# Substitutions in a minibinder against a bacterial N-acetyltransferase family protein

Target, a bacterial N-acetyltransferase family protein: MKRSIELKSLGAEHQGEVMNILNYYVENSFAAYPEKKLPDAFYGNLLEMTKGYPAYVVKIDGKVIGFSFLRAYNPVAFNESAEITCFIDKDYSGKGIGKIILNKIEESGKNKGICNILASISSQNASSLKFYEKNGFVECGRFPEIGKKFGKKVDVVYMIKKINHISNN

Starting minibinder: DEDDAEDDEIMRRLYEILWFLFRFVLNNFDFDEDDIEDLERILDELSENASNPEELRLIDLIQKFLSELR

Backbone model:
Amino acid sequence: MKRSIELKSLGAEHQGEVMNILNYYVENSFAAYPEKKLPDAFYGNLLEMTKGYPAYVVKIDGKVIGFSFLRAYNPVAFNESAEITCFIDKDYSGKGIGKIILNKIEESGKNKGICNILASISSQNASSLKFYEKNGFVECGRFPEIGKKFGKKVDVVYMIKKINHISNN
Amino acid sequence: DEDDAEDDEIMRRLYEILWFLFRFVLNNFDFDEDDIEDLERILDELSENASNPEELRLIDLIQKFLSELR
Repeated sequence: MKRSIELKSLGAEHQGEVMNILNYYVENSFAAYPEKKLPDAFYGNLLEMTKGYPAYVVKIDGKVIGFSFLRAYNPVAFNESAEITCFIDKDYSGKGIGKIILNKIEESGKNKGICNILASISSQNASSLKFYEKNGFVECGRFPEIGKKFGKKVDVVYMIKKINHISNN
Repeated sequence: DEDDAEDDEIMRRLYEILWFLFRFVLNNFDFDEDDIEDLERILDELSENASNPEELRLIDLIQKFLSELR
């Protein structure tokens, strides 16, 4: 039986499922920068920072198995540029789901006047680097050895995709 | 007027604090107890001048987050 994939707007009701996915990657990977679980109250900040921006969960058979959102690149300027966060449940990775939610983010971003999407990626996260490269992002900057996680040095790699032209307005 | 301008400034400061906390946490920076106390002091000051429900909601949201960082 084929699974149904459903995209829903990120909302308050998704706190537990989103924080579980995020905290798995926080504790077990280089896909997120923190090493220790984030408190549940972080979700309130997350929702607030995504207001006015594309933000979605992806569900399979009623279960949240991923989420992605844009947020302001700068709180007071450059409002046509946004940063992306995207996480897929580990048991559903490698199945094309990331591309599906990314396409939705880009479509909604275009409709809201976003021209540039930036992704900030750990140098130790090769799969995410490949994912964004395959989806039209190009490296635009690298902060060498700016951090450490699990005792390993981390570069922060910035990748950018231009999804529209910056308006003259 | 003057009250609207003060509310706009309080909202701007609250949003800047939210953005700072969001980015700071995402970049794996540790908050020490002094940092948390400083932010709590700033929020107390903003709370003394906050008058509308949205300002109060954002203050509560930030305070809950800070309390869980301790």

All structures and binding changes here were computed, and none was measured in the lab.

## The binder's helices and the loop at position 28

Aspartate in place of Glu68, in the binder's helix 3, was worth a look, though it didn't move predicted binding. It kept the negative charge on a shorter side chain. Neither the starting design nor this variant settled into a reliable pose, so there were no contacts to compare, and the starting design stayed.

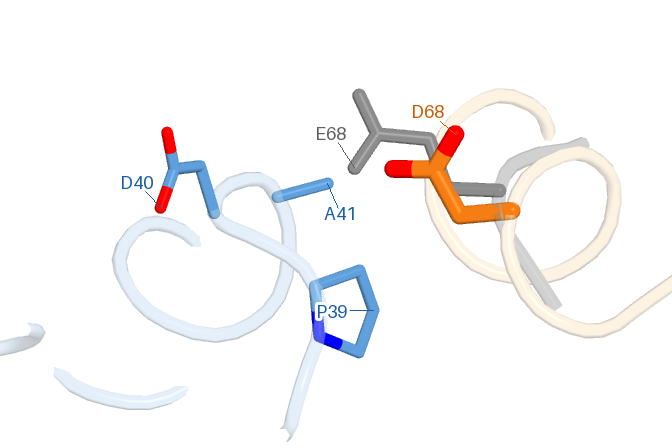
Aspartate in place of Glu68 near the target's Pro39, Asp40 and Ala41, with the old side chain gray, the new one orange and target residues blue. The close-ups each come from a single predicted structure, whose polar contacts are dashed; the text counts only contacts that most of the models share.

So, leucine in place of Val25 plus asparagine in place of Glu68, versus the starting design: the variant was predicted to bind more weakly. One substitution enlarged a hydrophobic side chain in helix 1, and the other removed a charge from helix 3. With the placement still uncertain, I couldn't blame either, and both were dropped.

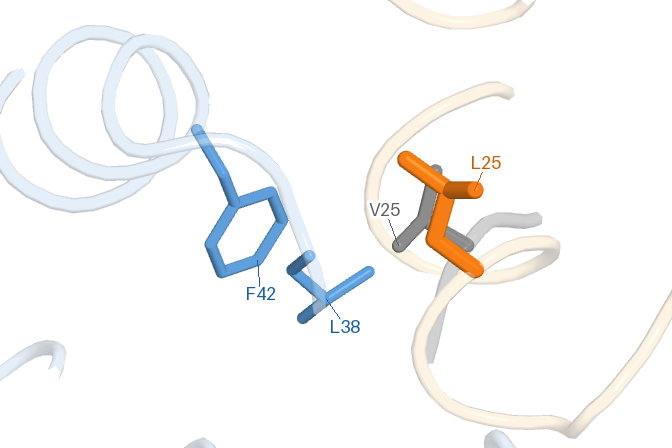
Leucine in place of Val25, shown with the target's Leu38 and Phe42.

On the matter of methionine in place of Val25 and leucine in place of Asn27, predicted binding was essentially unaffected. Adding hydrophobic bulk at these helix 1 positions still produced no trustworthy pose, and the pair was not kept.

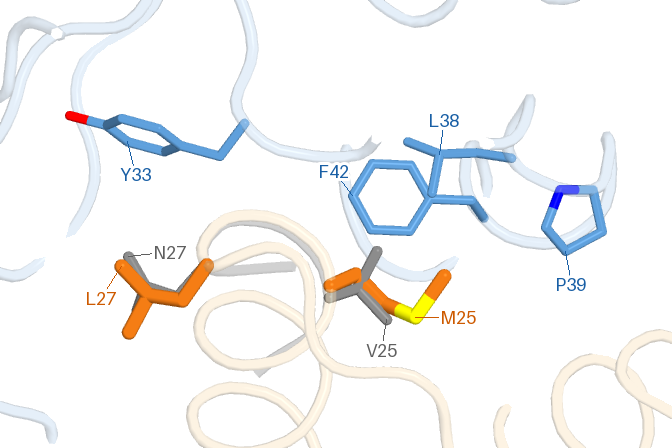
Methionine in place of Val25 and leucine in place of Asn27, with the target's Tyr33, Leu38, Pro39 and Phe42.

Here was my read on glycine in place of Asn28: probably a gain in affinity, going by the prediction. The binder now had a credible pose, in which this loop residue only grazed the target's Tyr33 and Pro34. So little contact hardly explained the gain. Glycine allows backbone angles that other residues find costly, and it may have let the loop after helix 1 turn more comfortably. This became the best design so far.

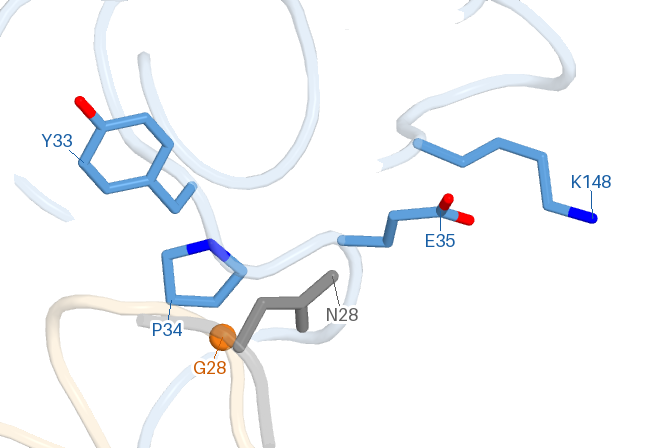
Glycine in place of Asn28, with the target's Tyr33, Pro34, Glu35 and Lys148.

## Around the target's Asn45 and Glu48

According to the prediction, the variant with isoleucine in place of Leu18 bound about as well as the best design so far. Both side chains lay against the target's Asn45, Glu48 and Met49 from helix 1, although the binder's Phe22 lost touch with Asn45. Rearranging the same hydrophobic bulk seemed to matter little, and leucine stayed.

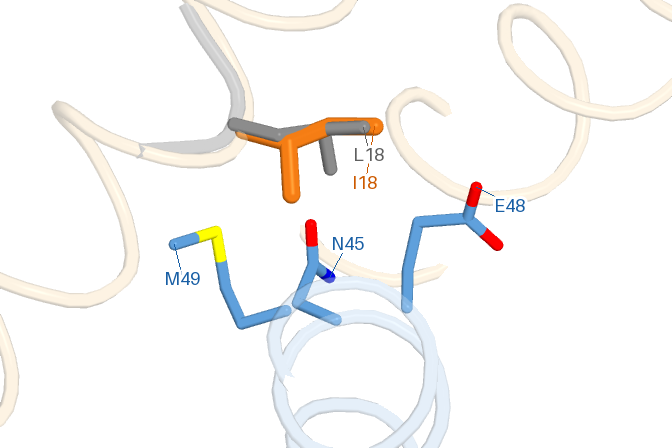
Isoleucine in place of Leu18, beside the target's Asn45, Glu48 and Met49.

Tyrosine in place of Leu58 with alanine in place of Leu61 was instructive, because the pair impaired predicted binding. In helix 3, tyrosine rested on the target's Glu48 as leucine had. Alanine still touched the target's Gly44 but no longer reached Asn45. An unfavorable approach between the binder's Glu54 and the target's Glu48 also disappeared, without rescuing the variant. Either thinner packing or the bulky ring could have been responsible, and neither substitution was kept.

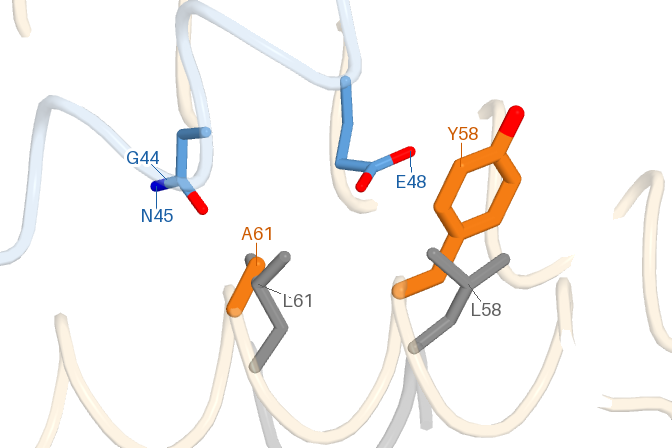
Tyrosine in place of Leu58 and alanine in place of Leu61, with the target's Gly44, Asn45 and Glu48.

So, asparagine in place of Leu18 versus the best design so far: the variant was predicted to bind tighter. Leucine had touched the target's Asn45, Glu48 and Met49, whereas asparagine concentrated on Asn45, hydrogen bonding to both its backbone and its side chain. The binder's Glu54 gained a salt bridge with the target's Lys51, while binder residues Phe22 and Leu26 lost contact with the target's Asn45 and Phe42, respectively. My inference was that removing a bulky hydrophobic group from this fairly polar spot let the helices seat better. Asn18 was carried forward.

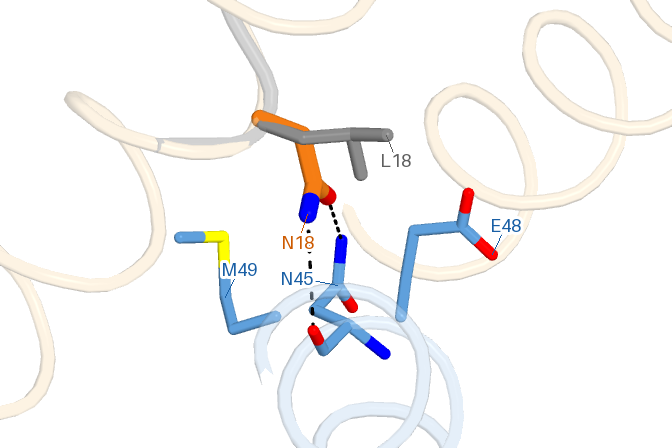
Asparagine in place of Leu18, beside the target's Asn45, Glu48 and Met49.

On the matter of leucine in place of Phe22 and tryptophan in place of Phe65, predicted binding suffered badly. From helix 1, Phe22 had nestled among the target's Phe42, Leu46, Met49, Phe69 and Arg71, and leucine fell short of Phe69. In helix 3, tryptophan held on to the target's Phe42 and Asn45 but gave up Pro39 and Ala41. The binder's Glu68 also lost its packing and backbone hydrogen bond with Ala41. New contacts from the binder's Asn18, Leu26 and Lys64 did not compensate. Both phenylalanines stayed, though their contributions couldn't be separated.

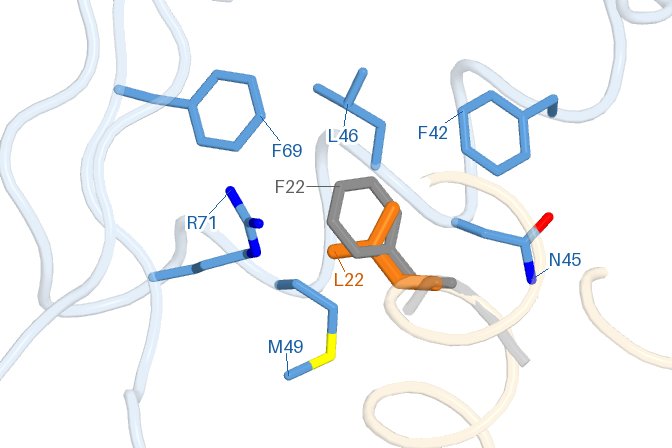
Leucine in place of Phe22, among the target's Phe42, Leu46, Met49, Phe69 and Arg71.

Here was my read on glutamate in place of Leu26 and lysine in place of Leu61: probably no real difference in predicted affinity. Leu26 had only brushed the target, while glutamate formed a salt bridge with its Arg71 but sat near its negative Glu83. Lysine kept contact with the target's Gly44, lost Asn45, and paired with Glu48 while approaching the positive Lys51. Each new charge met both a partner and a like charge, so the effects may have cancelled. The pair was left behind.

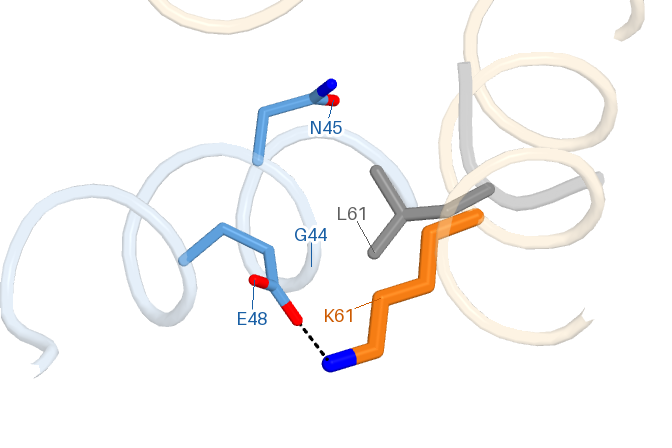
Lysine in place of Leu61, with the target's Gly44, Asn45 and Glu48.

According to the prediction, the variant with alanine in place of Asn18 bound much like the best design so far. Alanine has no side-chain hydrogen bonding groups, but its backbone bonded to the target's Asn45, and the binder's Phe22 regained contact with that residue. This suggested that asparagine's advantage over leucine owed more to reduced hydrophobic bulk than to its amide. Asn18 remained.

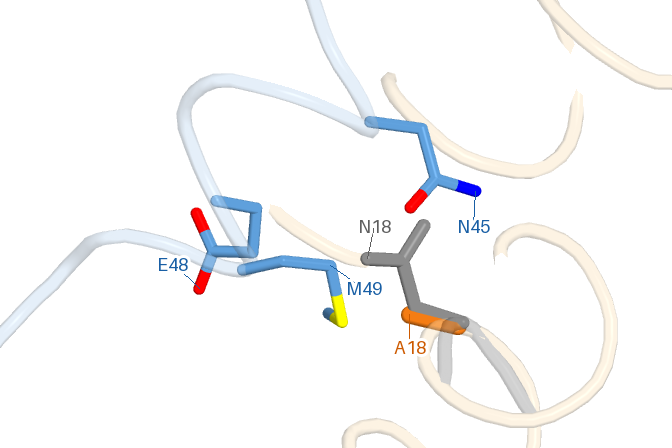
Alanine in place of Asn18, beside the target's Asn45, Glu48 and Met49.

## The target's Pro75 loop and Phe42 patch

Methionine in place of Tyr15 with tyrosine in place of Phe65 deserved a look, because it weakened predicted binding. Tyr15, in helix 1, had rested on the target's Pro75, the kind of ring-on-ring contact that proline often makes. Methionine found no steady partner. Tyrosine at 65 preserved contact with the target's Pro39, Ala41, Phe42 and Asn45, and the binder's Asn18 picked up Glu48. I suspected the lost proline contact, though the added hydroxyl could also have cost something. Both were discarded.

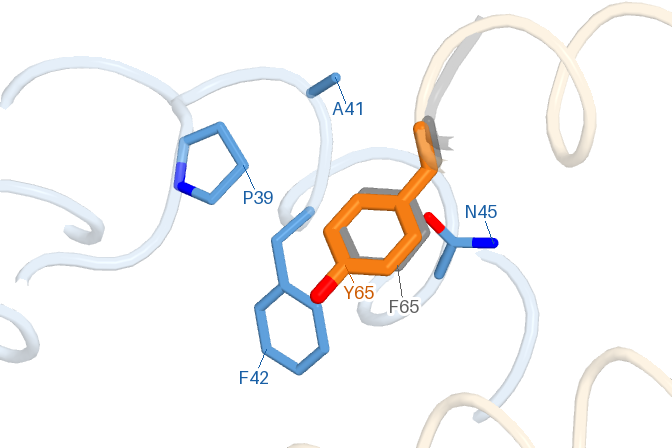
Tyrosine in place of Phe65, with the target's Pro39, Ala41, Phe42 and Asn45.

So, arginine in place of Glu16 versus the best design so far: they were predicted to bind about the same. Either helix 1 side chain leaned on the target's Val76. Since reversing the charge made little difference, the contact probably relied on the hydrocarbon stretch that both residues have. Glu16 was retained.

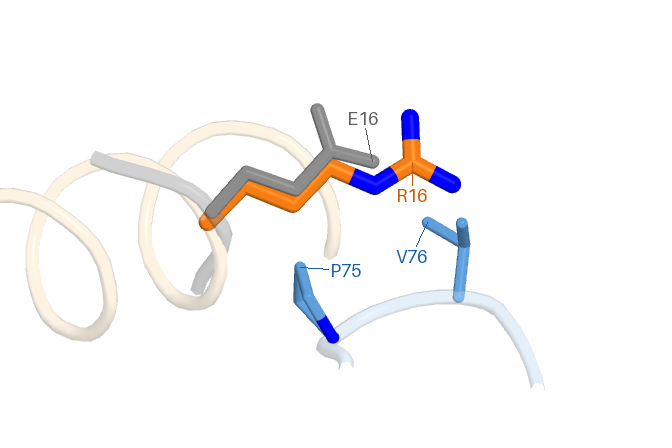
Arginine in place of Glu16, next to the target's Pro75 and Val76.

On the matter of tryptophan in place of Phe22, predicted binding declined. The larger ring still met the target's Phe42, Met49, Phe69 and Arg71, but it missed Leu46, and the binder's Glu68 lost its hydrogen bond to the backbone of the target's Ala41. This lone substitution suggested a pocket sized for phenylalanine, where extra bulk disturbed even helix 3. Phe22 stayed.

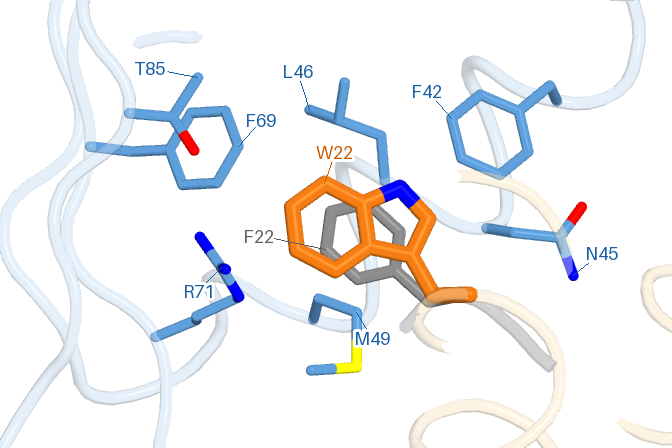
Tryptophan in place of Phe22, among the target's Phe42, Leu46, Met49, Phe69 and Arg71.

## From the target's Tyr33 to Asn45

Here was my read on methionine in place of both Leu26 and Asn27: probably higher affinity, as modelled. The old residues, at the end of helix 1, had made only glancing contact. Met26 now packed against the target's Phe42, and Met27 against its Tyr33. Long, flexible, sulfur-containing side chains suit aromatic surfaces, which plausibly explained the gain, although neither substitution was tested alone. Both were carried forward.

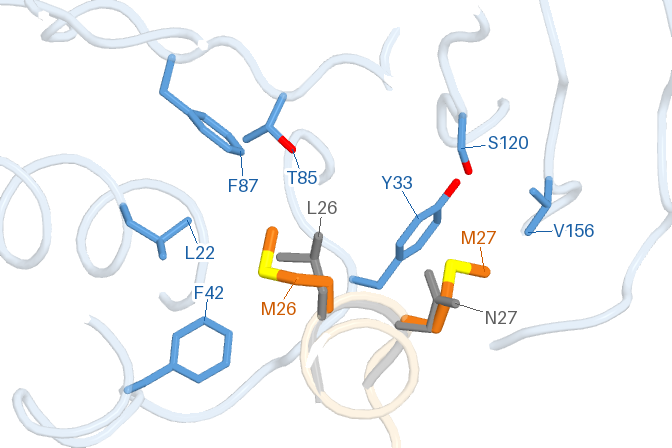
Methionine in place of both Leu26 and Asn27, with target residues including Tyr33 and Phe42.

According to the prediction, the variant with lysine in place of Met26 and isoleucine in place of Glu68 bound far worse than the best design so far. Lysine left the target's Phe42 and lay against Arg71, bringing positive charges together. Isoleucine kept contact with the target's Pro39 but lost Glu68's packing and backbone hydrogen bond with Ala41. The binder's Leu61 also slipped off the target's Asn45. Repulsion and lost anchoring were both plausible causes, and neither substitution was kept.

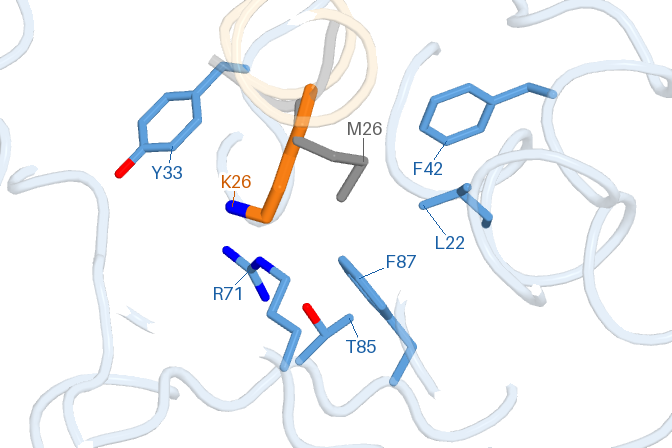
Lysine in place of Met26, with target residues including Phe42 and Arg71.

Isoleucine in place of Tyr15 with leucine in place of Phe22 merited attention, because it sharply impaired predicted binding. Isoleucine did not hold the target's Pro75, and leucine again missed its Phe69. A new contact between the binder's Asn18 and the target's Met49 did not make up for this. The losses echoed earlier variants, pointing to a need for rings at these positions without showing which mattered more. Both rings stayed.

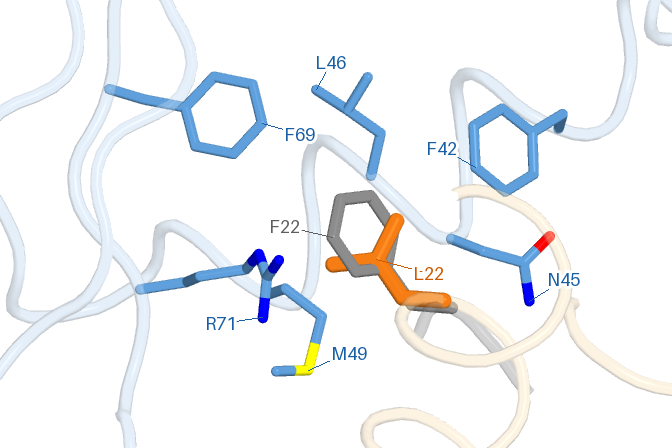
Leucine in place of Phe22, surrounded by the target's Phe42, Asn45, Leu46, Met49, Phe69 and Arg71.

So, valine in place of Leu61 plus serine in place of Gln63, versus the best design so far: the variant was predicted to bind tighter. Valine touched the target's Gly44 and Asn45 just as leucine had. Position 63, also in helix 3, had no steady target contact before or after, and the binder's Phe65 lost the target's Ala41. The contacts did not explain this gain. Both substitutions were kept.

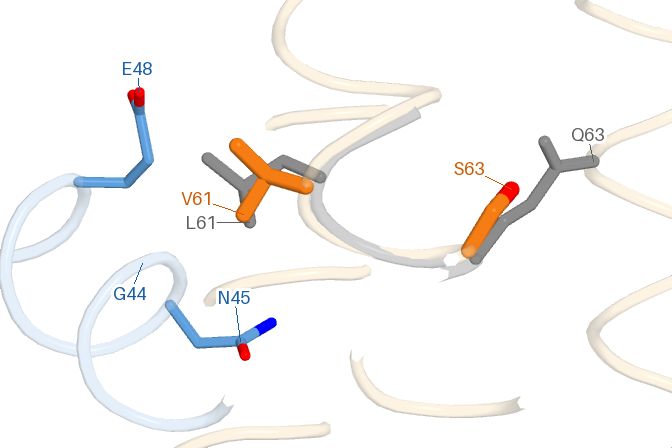
Valine in place of Leu61 and serine in place of Gln63, with the target's Gly44, Asn45 and Glu48.

## The whole interface

That variant was the best overall, combining Asn18, Met26, Met27, Gly28, Val61 and Ser63. It had a confidently modelled interface and far better predicted binding than the start.

Final minibinder: DEDDAEDDEIMRRLYEINWFLFRFVMMGFDFDEDDIEDLERILDELSENASNPEELRLIDVISKFLSELR

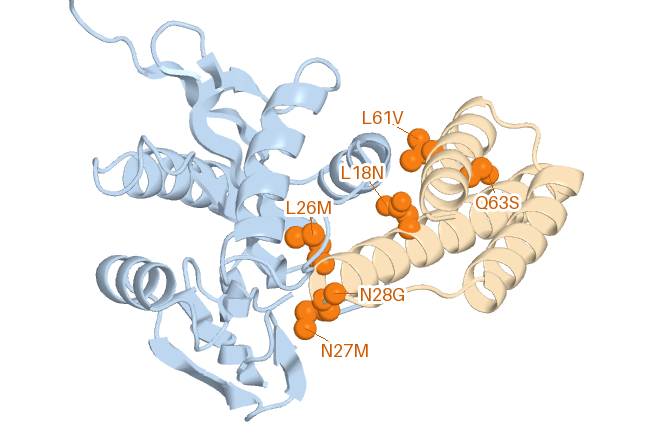
The final complex, with the target pale blue, the binder pale orange and side chains that differ from the start as orange spheres.

On binder helix 1, the predictions favored phenylalanine at 22, in the pocket formed by the target's Phe42, Leu46, Met49, Phe69 and Arg71. They also favored tyrosine at 15 against the target's Pro75, a small residue at 18 beside Asn45, and the methionine pair at 26 and 27 against Phe42 and Tyr33, followed by glycine in the loop. The binder's Val25 covered the target's Leu38 and Phe42. Two untested binder residues also contributed contacts. Trp19 lay against the target's Met49, Tyr73 and Pro75 and hydrogen bonded to Ala72's backbone, while Arg23 formed a salt bridge with Glu83 and a hydrogen bond with Tyr158.

On helix 3, the favored design had a compact hydrophobic residue at 61 over the target's Gly44 and Asn45, phenylalanine at 65 against Pro39, Phe42 and Asn45, and glutamate at 68 bonding to Ala41's backbone. The binder's Glu54 and Arg57 paired with the target's Lys51 and Glu48, respectively, though each also sat near a like charge.

The predictions argued against tryptophan at binder position 22 and bulky aliphatic residues at 18. On evidence from paired substitutions, they also discouraged losing the rings at 15 or 22, enlarging 65, giving up the hydrogen bond at 68, and placing a positive charge beside the target's Arg71.